The starting design is an antibody Fv set against an AlpA family phage regulatory protein from Bradyrhizobium.

Target: MTQTTEVTQDNEDGIRPMISMSQVLKRIPLSRSTIERKVKEGTFPQSYPIAPMRVGFFLDEIVEWQKQLVEKAAAKAA

Starting design: VH: EVQLVQSGAEVKKPGESLKISCKGSGYTSIFFAIAWVRQMPGKGLEWMGMIYPYQGVIRYSPSFQGQVTISADKSITTAYLQWSSLKASDTAMYYCARLDLDDDVGRAYWGQGTLVTVSS VL: DIVMTQTPLSSPVTLGQPASISCRSSQSLVDDEGNTWLSWLQQRPGQPPRLLIYKVSNRASGVPDRFSGSGAGTDFTLKISRVEAEDVGVYYCMQTLEVPLTFGGGTKVEIK

Predicted structure:
């Protein structure tokens, strides 16, 4: 299976992949407090409870957020 | 620092309603839940349920589903536990707790407890 | 529901001697990311519970190093290397892997 990165809609059963806050913190170089502020401001994807006392995010929303960062950087360079 | 302050002790009769509170201060997070824990006299701890105030999500223990209502105010600083009709068996100490047990921070914040006494 | 079983129910201990408390869960407490969601609480007489240990072996802030946790999967142990008078109270294991959150029945540590 080729790992071509396209943000797609829900998979065949309507279940969207999610990523935990702990995984976001490992993979996105932002502090927890910065992510909290951005969620409050609407400049980072919304969080959802996924386990007791733990939150996560929809993976496709994280990917889209990252794509928009890249697009903004490309626009500034143009 | 996070602090949880609960409302004062209550003495009630069976059939009366009651709403107790847990007020948090000293935090800016939106990634937390407030749990409610019952401790009957001389007994252990029982999780009743929890609320994620920012996300608006509530989870109940099956033993307490339909027996109590958990809520929070819109400012997300105060969580509530309420009964529509108290029973003598509701006599207990009730704690609220925020358990930040994830990853690089292991902190728990417990309210001081609210003693509820229900007797004829 | 995950059942948490603690032993012993009571642990009378001479001051300065060790205490050991066992907790067994009815199923693994390990999640998909390899974290184990087992915590230990201390409740001193007349006080709310206090977090001692989270994720099996990590001491919470302000907890003395005489408290240590160990274990894996379904079997966990809390040890107090040298019991002090302030350690009197009831100790609970707690799982936060899944809803409903569940506690062990408690172990009373007392000075004999």
């Amino acid at each position: 299976m080729t790992q071509t990165t396209e943000v797609t809609q829900d998979n065949e059963d309507g279940i969207r992949p999610m990523i935990s806050m702990s995984q976001v913190l490992k993979r996105i170089p932002l502090s927890r407090s910065t992510i909290e502020r951005k969620v409050k401001e609407g400049t980072f994807p919304q969080s959802y409870p996924i386990a007791p006392m733990r939150v996560g995010f929809f993976l496709d929303e994280i990917v889209e957020w990252q794509k928009q960062l890249v697009e903004k950087a490309a626009a500034k360079a143009a | 620092e996070v602090q949880l302050v609960q409302s004062g002790a209550e003495v009630k009769k069976p059939g009366e309603s009651l709403k107790i509170s847990c007020k948090g201060s000293g935090y800016t997070s939106i990634f937390f839940a407030i749990a409610w824990v019952r401790q009957m006299p001389g007994k252990g701890l029982e999780w009743m349920g929890m609320i994620y105030p920012y996300q608006g999500v509530i989870r109940y223990s099956p033993s307490f589903q339909g027996q109590v209502t958990i809520s929070a105010d819109k400012s997300i600083t105060t969580a509530y536990l309420q009964w529509s009709s108290l029973k003598a068996s509701d006599t207990a100490m009730y704690y609220c707790a925020r358990l930040d047990l994830d990853d690089d921070v292991g902190r728990a914040y417990w309210g001081q407890g609210t003693l509820v006494t229900v007797s004829s | 529901d995950i059942v948490m079983t603690q032993t012993p129910l009571s642990s009378p201990v001479t001051l300065g001697q060790p205490a050991s408390i066992s907790c067994r869960s009815s199923q693994s407490l390990v999640d998909d990311e390899g974290n184990t969601w087992l915590s230990w609480l201390q409740q001193r007489p007349g006080q709310p519970p206090r977090l001692l240990i989270y994720k099996v072996s990590n001491r919470a802030s302000g907890v003395p190093d005489r408290f240590s946790g160990s274990g894996a999967g379904t079997d966990f142990t809390l040890k107090i290397s040298r019991v002090e008078a302030e350690d009197v109270g009831v100790y609970y294991c707690m799982q936060t892997l899944e809803v409903p959150l569940t506690f062990g029945g408690g172990t009373k540590v007392e000075i004999k």

Every structure and every effect on binding described here is computed, not measured. Numbering runs sequentially along each chain. Binder residues are marked heavy or light, and unmarked residues belong to the target.

In CDR-H1, heavy Ser29, Ile30 and Phe31 lie along the target helix carrying Glu36 and Val39. CDR-H2, including heavy Tyr52, covers the strand and loop from Ser47 to Met53. Light Trp37 and the CDR-L3 backbone meet Arg54, while light Glu33 hydrogen-bonds to Ser20.

The first design is heavy A33Y + light T96E. Heavy Ala33 rests against Met53, and the backbone of light Thr96 hydrogen-bonds to Arg54. Once the pair is introduced, the Fv is predicted to become a tighter binder, and it takes over as the incumbent, the best so far and the basis for further replacements. The tyrosine lies against Pro49 and Pro52, the glutamate meets Met53, and heavy Ile30, Tyr52 and Tyr54 gain hydrogen bonds. The benefit may come from this wider resettling and cannot be assigned to either replacement.

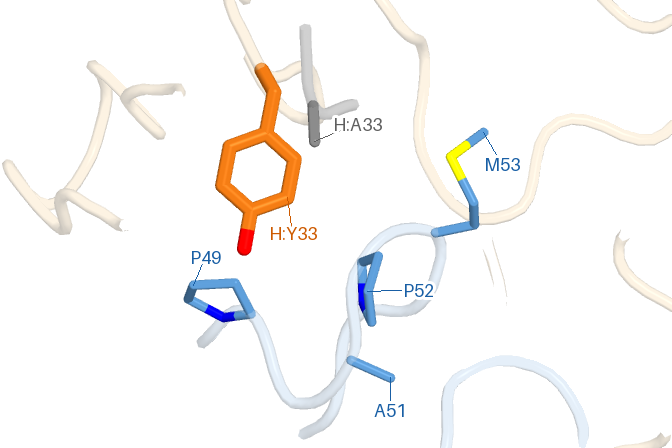
Heavy A33Y, with the old side chain in gray, the new one in orange, and target Pro49, Ala51, Pro52 and Met53 in blue. In every panel, a dashed line is a polar contact in that particular model; the text counts only contacts that most of the models share.

Heavy Y52D + Y54H changes two CDR-H2 rings. Heavy Tyr52 hydrogen-bonds to Ser47 and contacts Pro49 and Val55, while heavy Tyr54 bonds to Gln46 and the Val39 backbone. Assessed in the model, the design falls far short of the incumbent. Neither new residue keeps a stable contact, probably because shorter, more polar side chains cannot cover the same surface.

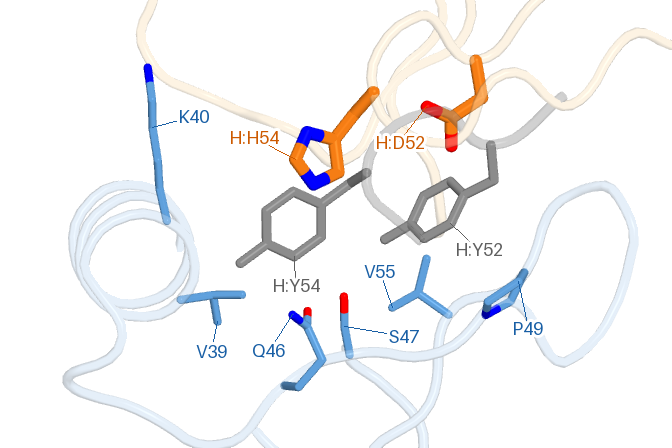
Heavy Y52D + Y54H near target Val39, Gln46, Ser47, Pro49 and Val55.

Light D32S replaces an aspartate that forms a salt bridge with Arg54. The computed verdict is reduced binding. Serine only grazes the arginine and no other contact changes, which points to the lost charge pairing as the cause.

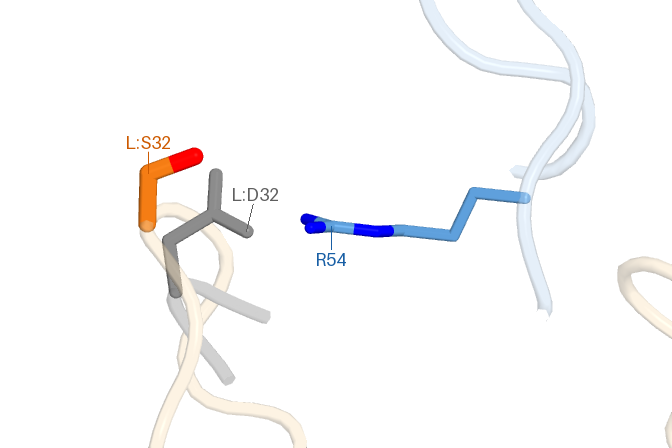
Light D32S beside target Arg54.

Heavy Y52D alone replaces the ring that meets Ser47, Pro49 and Val55. All told, this variant is predicted to bind more weakly than the incumbent. Aspartate finds no lasting partner, and heavy Ile30 and Tyr54 lose hydrogen bonds. A small charged group likely suits this nonpolar patch poorly. The drop is milder than with heavy Y52D + Y54H, suggesting that the histidine carries its own cost there.

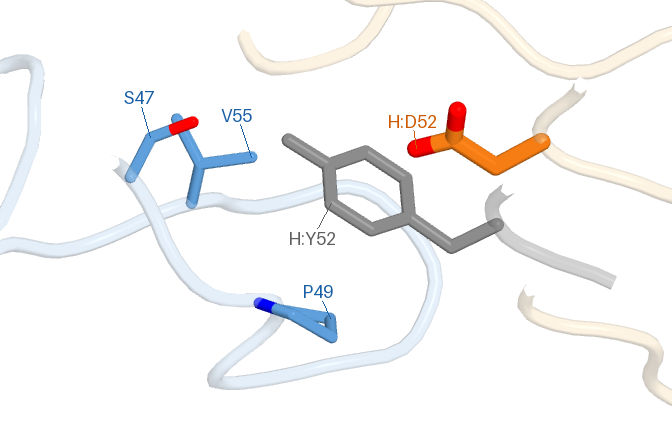
Heavy Y52D near target Ser47, Pro49 and Val55.

Next is heavy L101K + light E98R. Heavy Leu101 nestles among Pro49, Met53, Arg54 and Val55, its backbone bonded to Arg32, whereas light Glu98 just brushes Pro52. Once both replacements are introduced, the Fv is expected to become a much weaker binder. The model cannot place it reliably, so there are no contacts to interpret. Plausibly, lysine is unwelcome in a hydrophobic site, and added positive charge is repelled by the target's arginines.

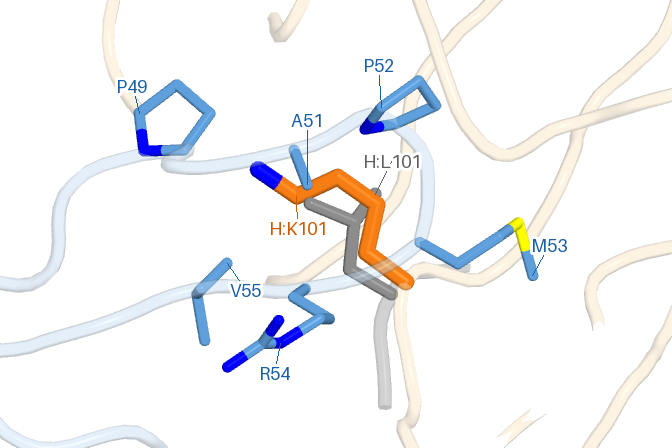
Heavy L101K at the site formed by target Pro49 and Ala51 through Val55.

Heavy F31Y + Y52N alters two aromatic positions. Heavy Phe31 touches Met21, Arg32, Glu36, Val39, Ser47 and Val55, and heavy Tyr52 meets Ser47, Pro49 and Val55. On computed assessment, the design underperforms the incumbent by a wide margin. No dependable bound structure emerges. Losing the ring at heavy 52 may hurt as it does with aspartate, and the added hydroxyl may crowd heavy 31, but these effects cannot be separated.

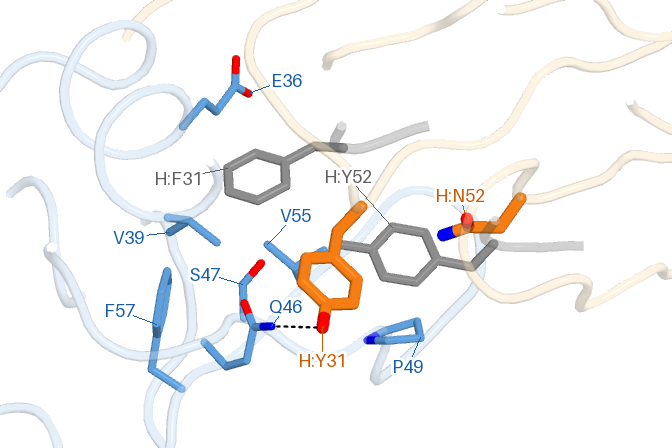
Heavy F31Y + Y52N with target Glu36, Val39, Ser47, Pro49 and Val55.

Light D31E + L97V lengthens an aspartate paired with Arg54 and shortens a leucine at the fringe of Pro52. The verdict is a predicted reduction in binding. The salt bridge survives and valine stays peripheral, but light Trp37 loses Arg54 and heavy Ile30 loses Glu36. The longer acid may disturb the fit despite keeping the charge, though valine could also contribute.

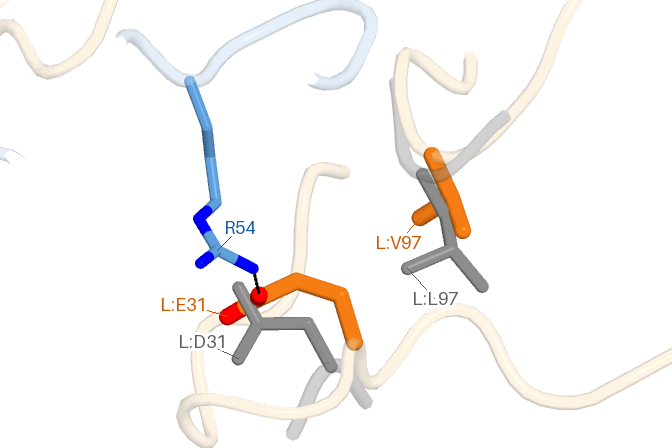
Light D31E + L97V with target Arg54.

Heavy I30H + heavy L101N + light E98V spans three loops. Heavy Ile30 lies on Glu36, Val39 and Lys40, heavy Leu101 on Pro49 and Met53 through Val55, and light Glu98 skims Pro52. All told, the variant binds more weakly in the model. Histidine gives up Glu36, and valine remains marginal. Asparagine gains a hydrogen bond to the Pro52 backbone but packs only against Met53, so the new polar contact probably fails to repay the lost packing.

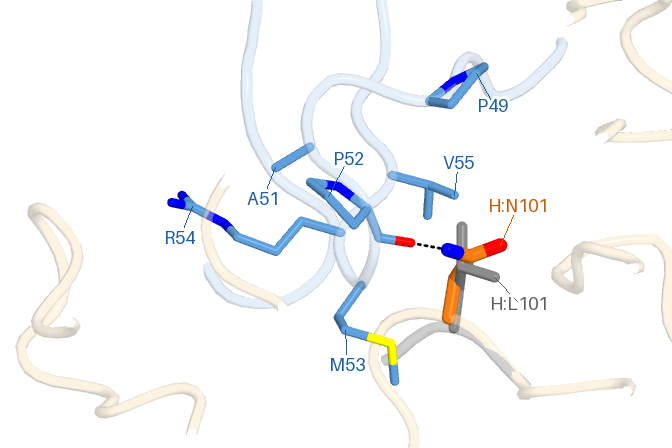
Heavy L101N among target Pro49, Pro52, Met53, Arg54 and Val55.

In heavy Y33F + Q55N + L101F, the outgoing tyrosine touches Pro49 and Pro52, the glutamine bonds to Gln46 and Ser47, and the leucine fills the site around Met53 and Val55. Once these are introduced, predicted binding is neither tighter nor weaker, and the incumbent stays. Both phenylalanines contact Pro52 and Met53, heavy Phe101 also reaches Val55, and asparagine retains the bond to the Ser47 backbone. Heavy 101 seems to tolerate another hydrophobic residue, although gains and losses may be cancelling.

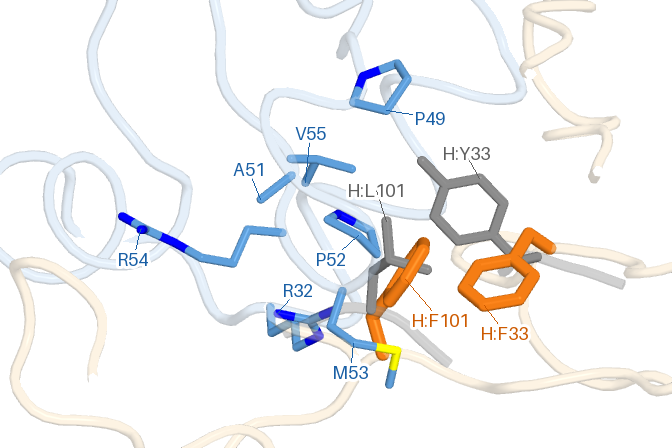
Heavy Y33F + L101F with target Arg32, Pro49, Pro52, Met53 and Val55.

Heavy S29N + heavy F31N + light E96L replaces a serine bonded to Glu36, the ring reaching from Met21 to Val55, and a glutamate against Met53. Assessed computationally, the design underperforms the incumbent. Heavy Asn29 scarcely reaches Glu36, heavy Asn31 contacts Glu36 alone, and light Leu96 keeps Met53. Loss of the broad aromatic contact is a likely contributor, along with the serine's hydrogen bond.

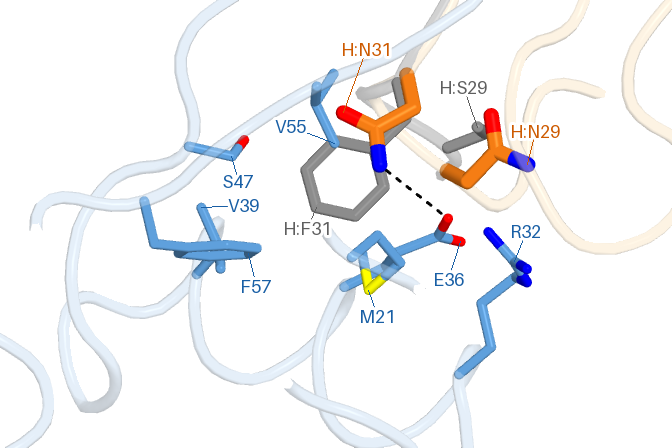
Heavy S29N + F31N near target Met21, Arg32, Glu36, Val39 and Val55.

Light D32W + W37Q + L97I changes an acid paired with Arg54, a tryptophan lying on Met53 and Arg54, and a leucine just reaching Pro52. The model's verdict is sharply reduced binding. It yields no trustworthy arrangement of the complex. Removing both a countercharge and an aromatic face from Arg54 is a reasonable explanation, consistent with light D32S.

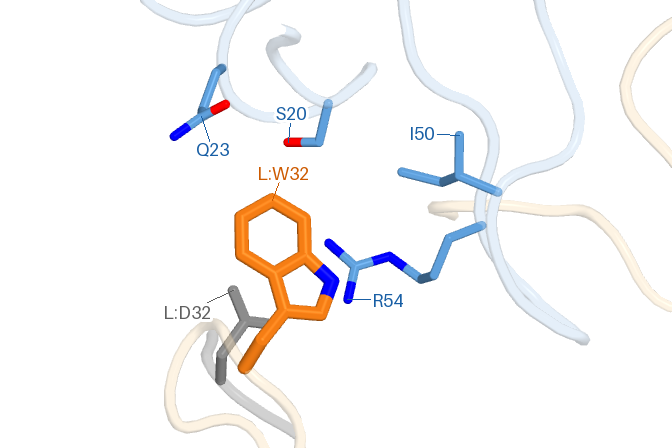
Light D32W with target Ser20, Gln23, Ile50 and Arg54.

Heavy D103E + heavy D104E + light E96T lengthens two CDR-H3 acids and restores the starting threonine. In the incumbent, heavy Asp103 grazes Arg32, heavy Asp104 has no regular partner, and light Glu96 touches Met53. All told, this variant is predicted to bind more strongly, and it becomes the incumbent. Heavy Glu103 now lies against Arg54 and forms a salt bridge, while heavy Glu104 stays free and light Thr96 keeps Met53. The extra reach at heavy 103 is the most visible explanation, though no design isolates it.

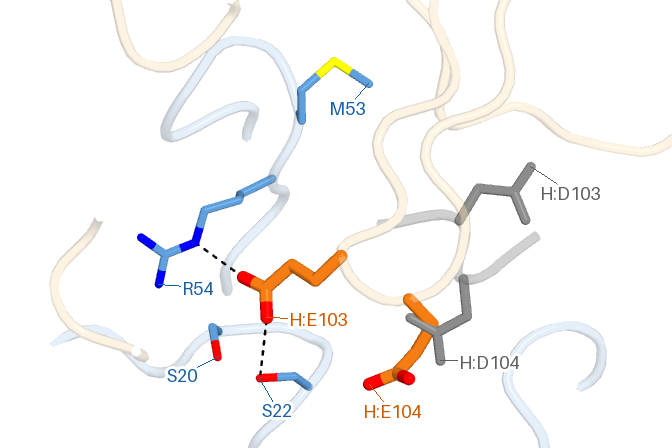
Heavy D103E + D104E, with the old binder laid onto the new pose, near target Ser20, Ser22, Met53 and Arg54.

Light L101F enlarges a leucine resting on Pro52. Once it is introduced, the Fv is modelled as a weaker binder. The ring reaches both Pro52 and Met53, but heavy Met50 loses Pro52, and heavy Tyr33 and heavy Leu101 lose Pro49. The added bulk appears to displace its neighbours.

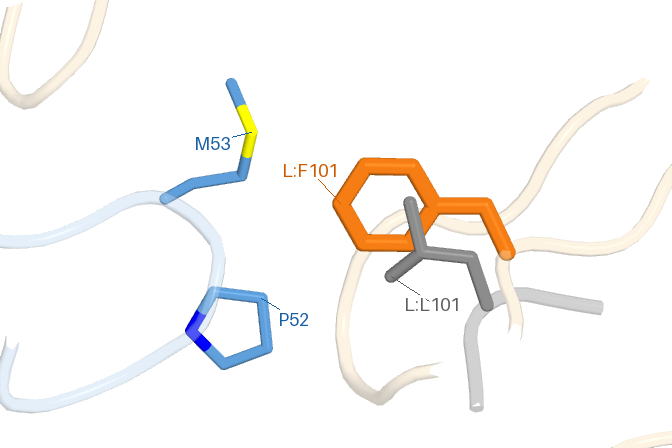
Light L101F against target Pro52 and Met53.

Heavy S29L + light E33D replaces the serine bonded to Glu36 and a glutamate that engages both Ser20 and Arg54. Assessed for predicted binding, the design trails the incumbent badly. Leucine makes no sustained contact, aspartate hardly reaches Arg54, and the binder shifts, taking heavy Phe31 off Met21 and Ser47. The original polar contacts may together hold the Fv in register.

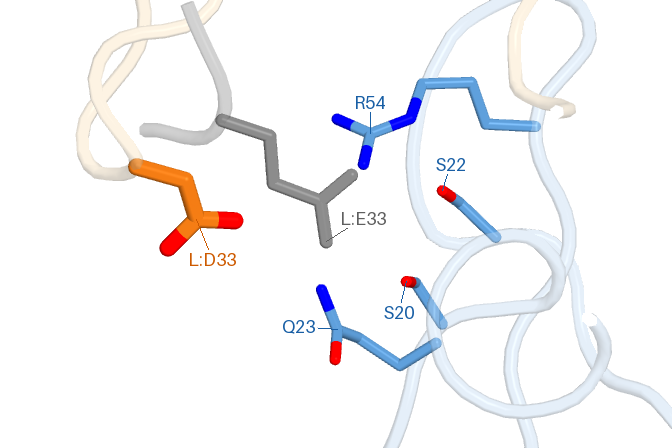
Light E33D near target Ser20, Ser22, Gln23 and Arg54.

Heavy Y33I + Y52F replaces one tyrosine touching Pro49 and Pro52 and another that, in this incumbent, touches only Pro49. The computed verdict is improved binding, making this the new incumbent. Heavy Phe52 covers both prolines, while heavy Ile33 only skims Pro52 and Met53. Heavy 52 apparently needs its ring more than its hydroxyl, and less bulk at heavy 33 may give that ring room.

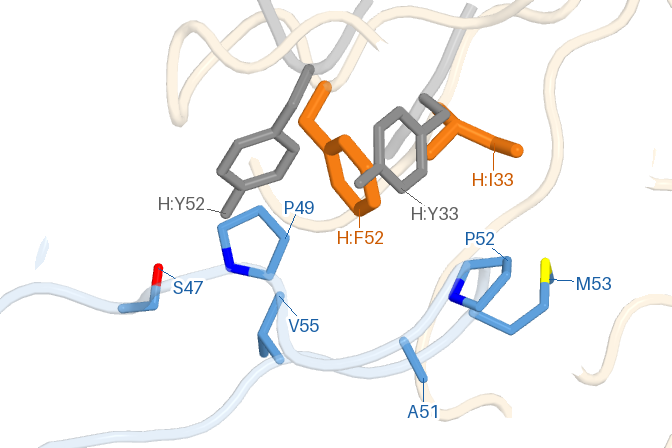
Heavy Y33I + Y52F with target Ser47, Pro49, Pro52 and Met53.

Heavy S29F + D100G removes the serine bonded to Glu36 and an aspartate at the edge of Met53. All told, the variant is expected to bind more weakly. Phenylalanine finds no stable contact, glycine stays marginal, and heavy Ile30 loses Glu36 and Val39. A loosened hold on the helix would fit the other heavy Ser29 replacements, though glycine may also make CDR-H3 more flexible.

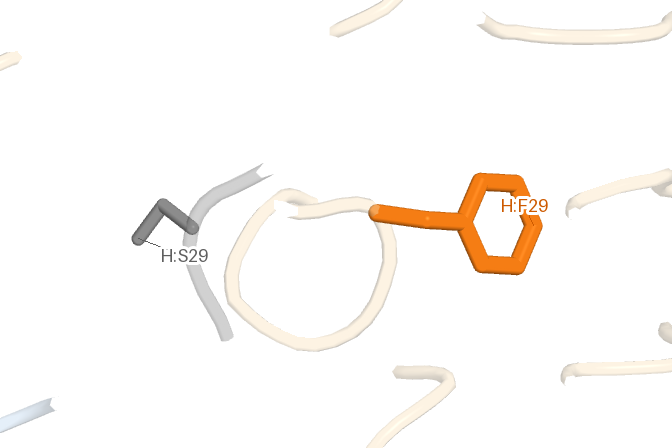
Heavy S29F, with the old binder laid onto the new pose and no target residue close enough to draw.

Heavy I33A trims a side chain that only skims Pro52 and Met53. Once it is introduced, the Fv is predicted to become a tighter binder and replaces the incumbent. Alanine itself hardly meets Pro52, but heavy Leu101 gains Val55, heavy Asp102 forms a salt bridge with Arg32, and heavy Glu103 settles against Arg54. The benefit is probably indirect, with the smaller residue letting CDR-H3 seat more closely.

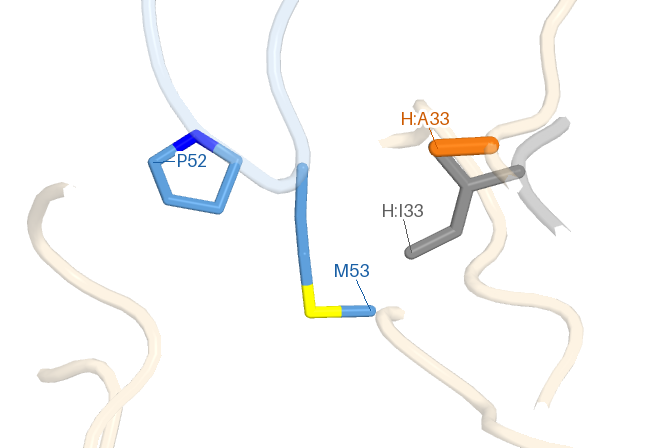
Heavy I33A near target Pro52 and Met53.

This last incumbent is the best design overall, and its predicted binding is far better than that of the start. With heavy Ala33 and light Thr96 restored, its net change is heavy Y52F + D103E + D104E.

Final design: VH: EVQLVQSGAEVKKPGESLKISCKGSGYTSIFFAIAWVRQMPGKGLEWMGMIFPYQGVIRYSPSFQGQVTISADKSITTAYLQWSSLKASDTAMYYCARLDLDEEVGRAYWGQGTLVTVSS VL: DIVMTQTPLSSPVTLGQPASISCRSSQSLVDDEGNTWLSWLQQRPGQPPRLLIYKVSNRASGVPDRFSGSGAGTDFTLKISRVEAEDVGVYYCMQTLEVPLTFGGGTKVEIK

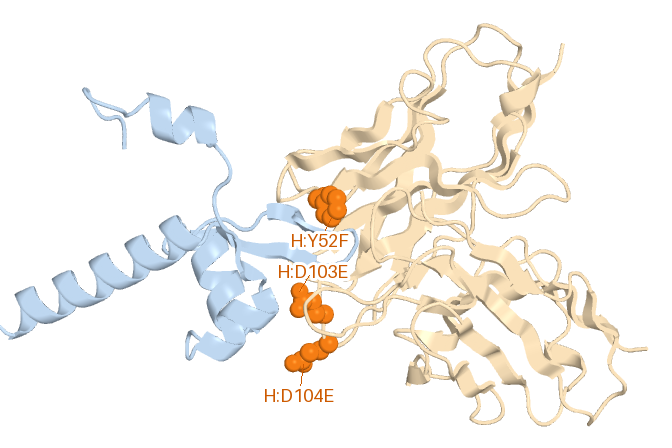
The whole final complex, with the target in pale blue, the binder in pale orange, and side chains that differ from the start as orange spheres.

The predictions favor a binder that covers the target's nonpolar Pro49, Pro52, Met53 and Val55 while offering acids to its arginines. The nonpolar patch suits a ring at heavy 52, a hydrophobic residue at heavy 101 and leucine at light 101, with a small residue at heavy 33 when heavy Phe52 is present. Arg54 is best served by light Asp31, Asp32 and Glu33, heavy Glu103 and the face of light Trp37, while heavy Asp102 pairs with Arg32. Acid length seems to matter as well as charge. Along the helix, the favored set is heavy Ser29 for its hydrogen bond to Glu36, with heavy Ile30, Phe31 and Tyr54 for packing.

The predictions disfavor small polar residues in place of the interface rings, polar or positive side chains at heavy 101, extra bulk at heavy 29 or light 101, and removing or shortening the acids around Arg54. These preferences are firmest at heavy 33, heavy 52, light 32 and light 101, where single replacements test them, and elsewhere they are inferred from combined changes and modelled contacts.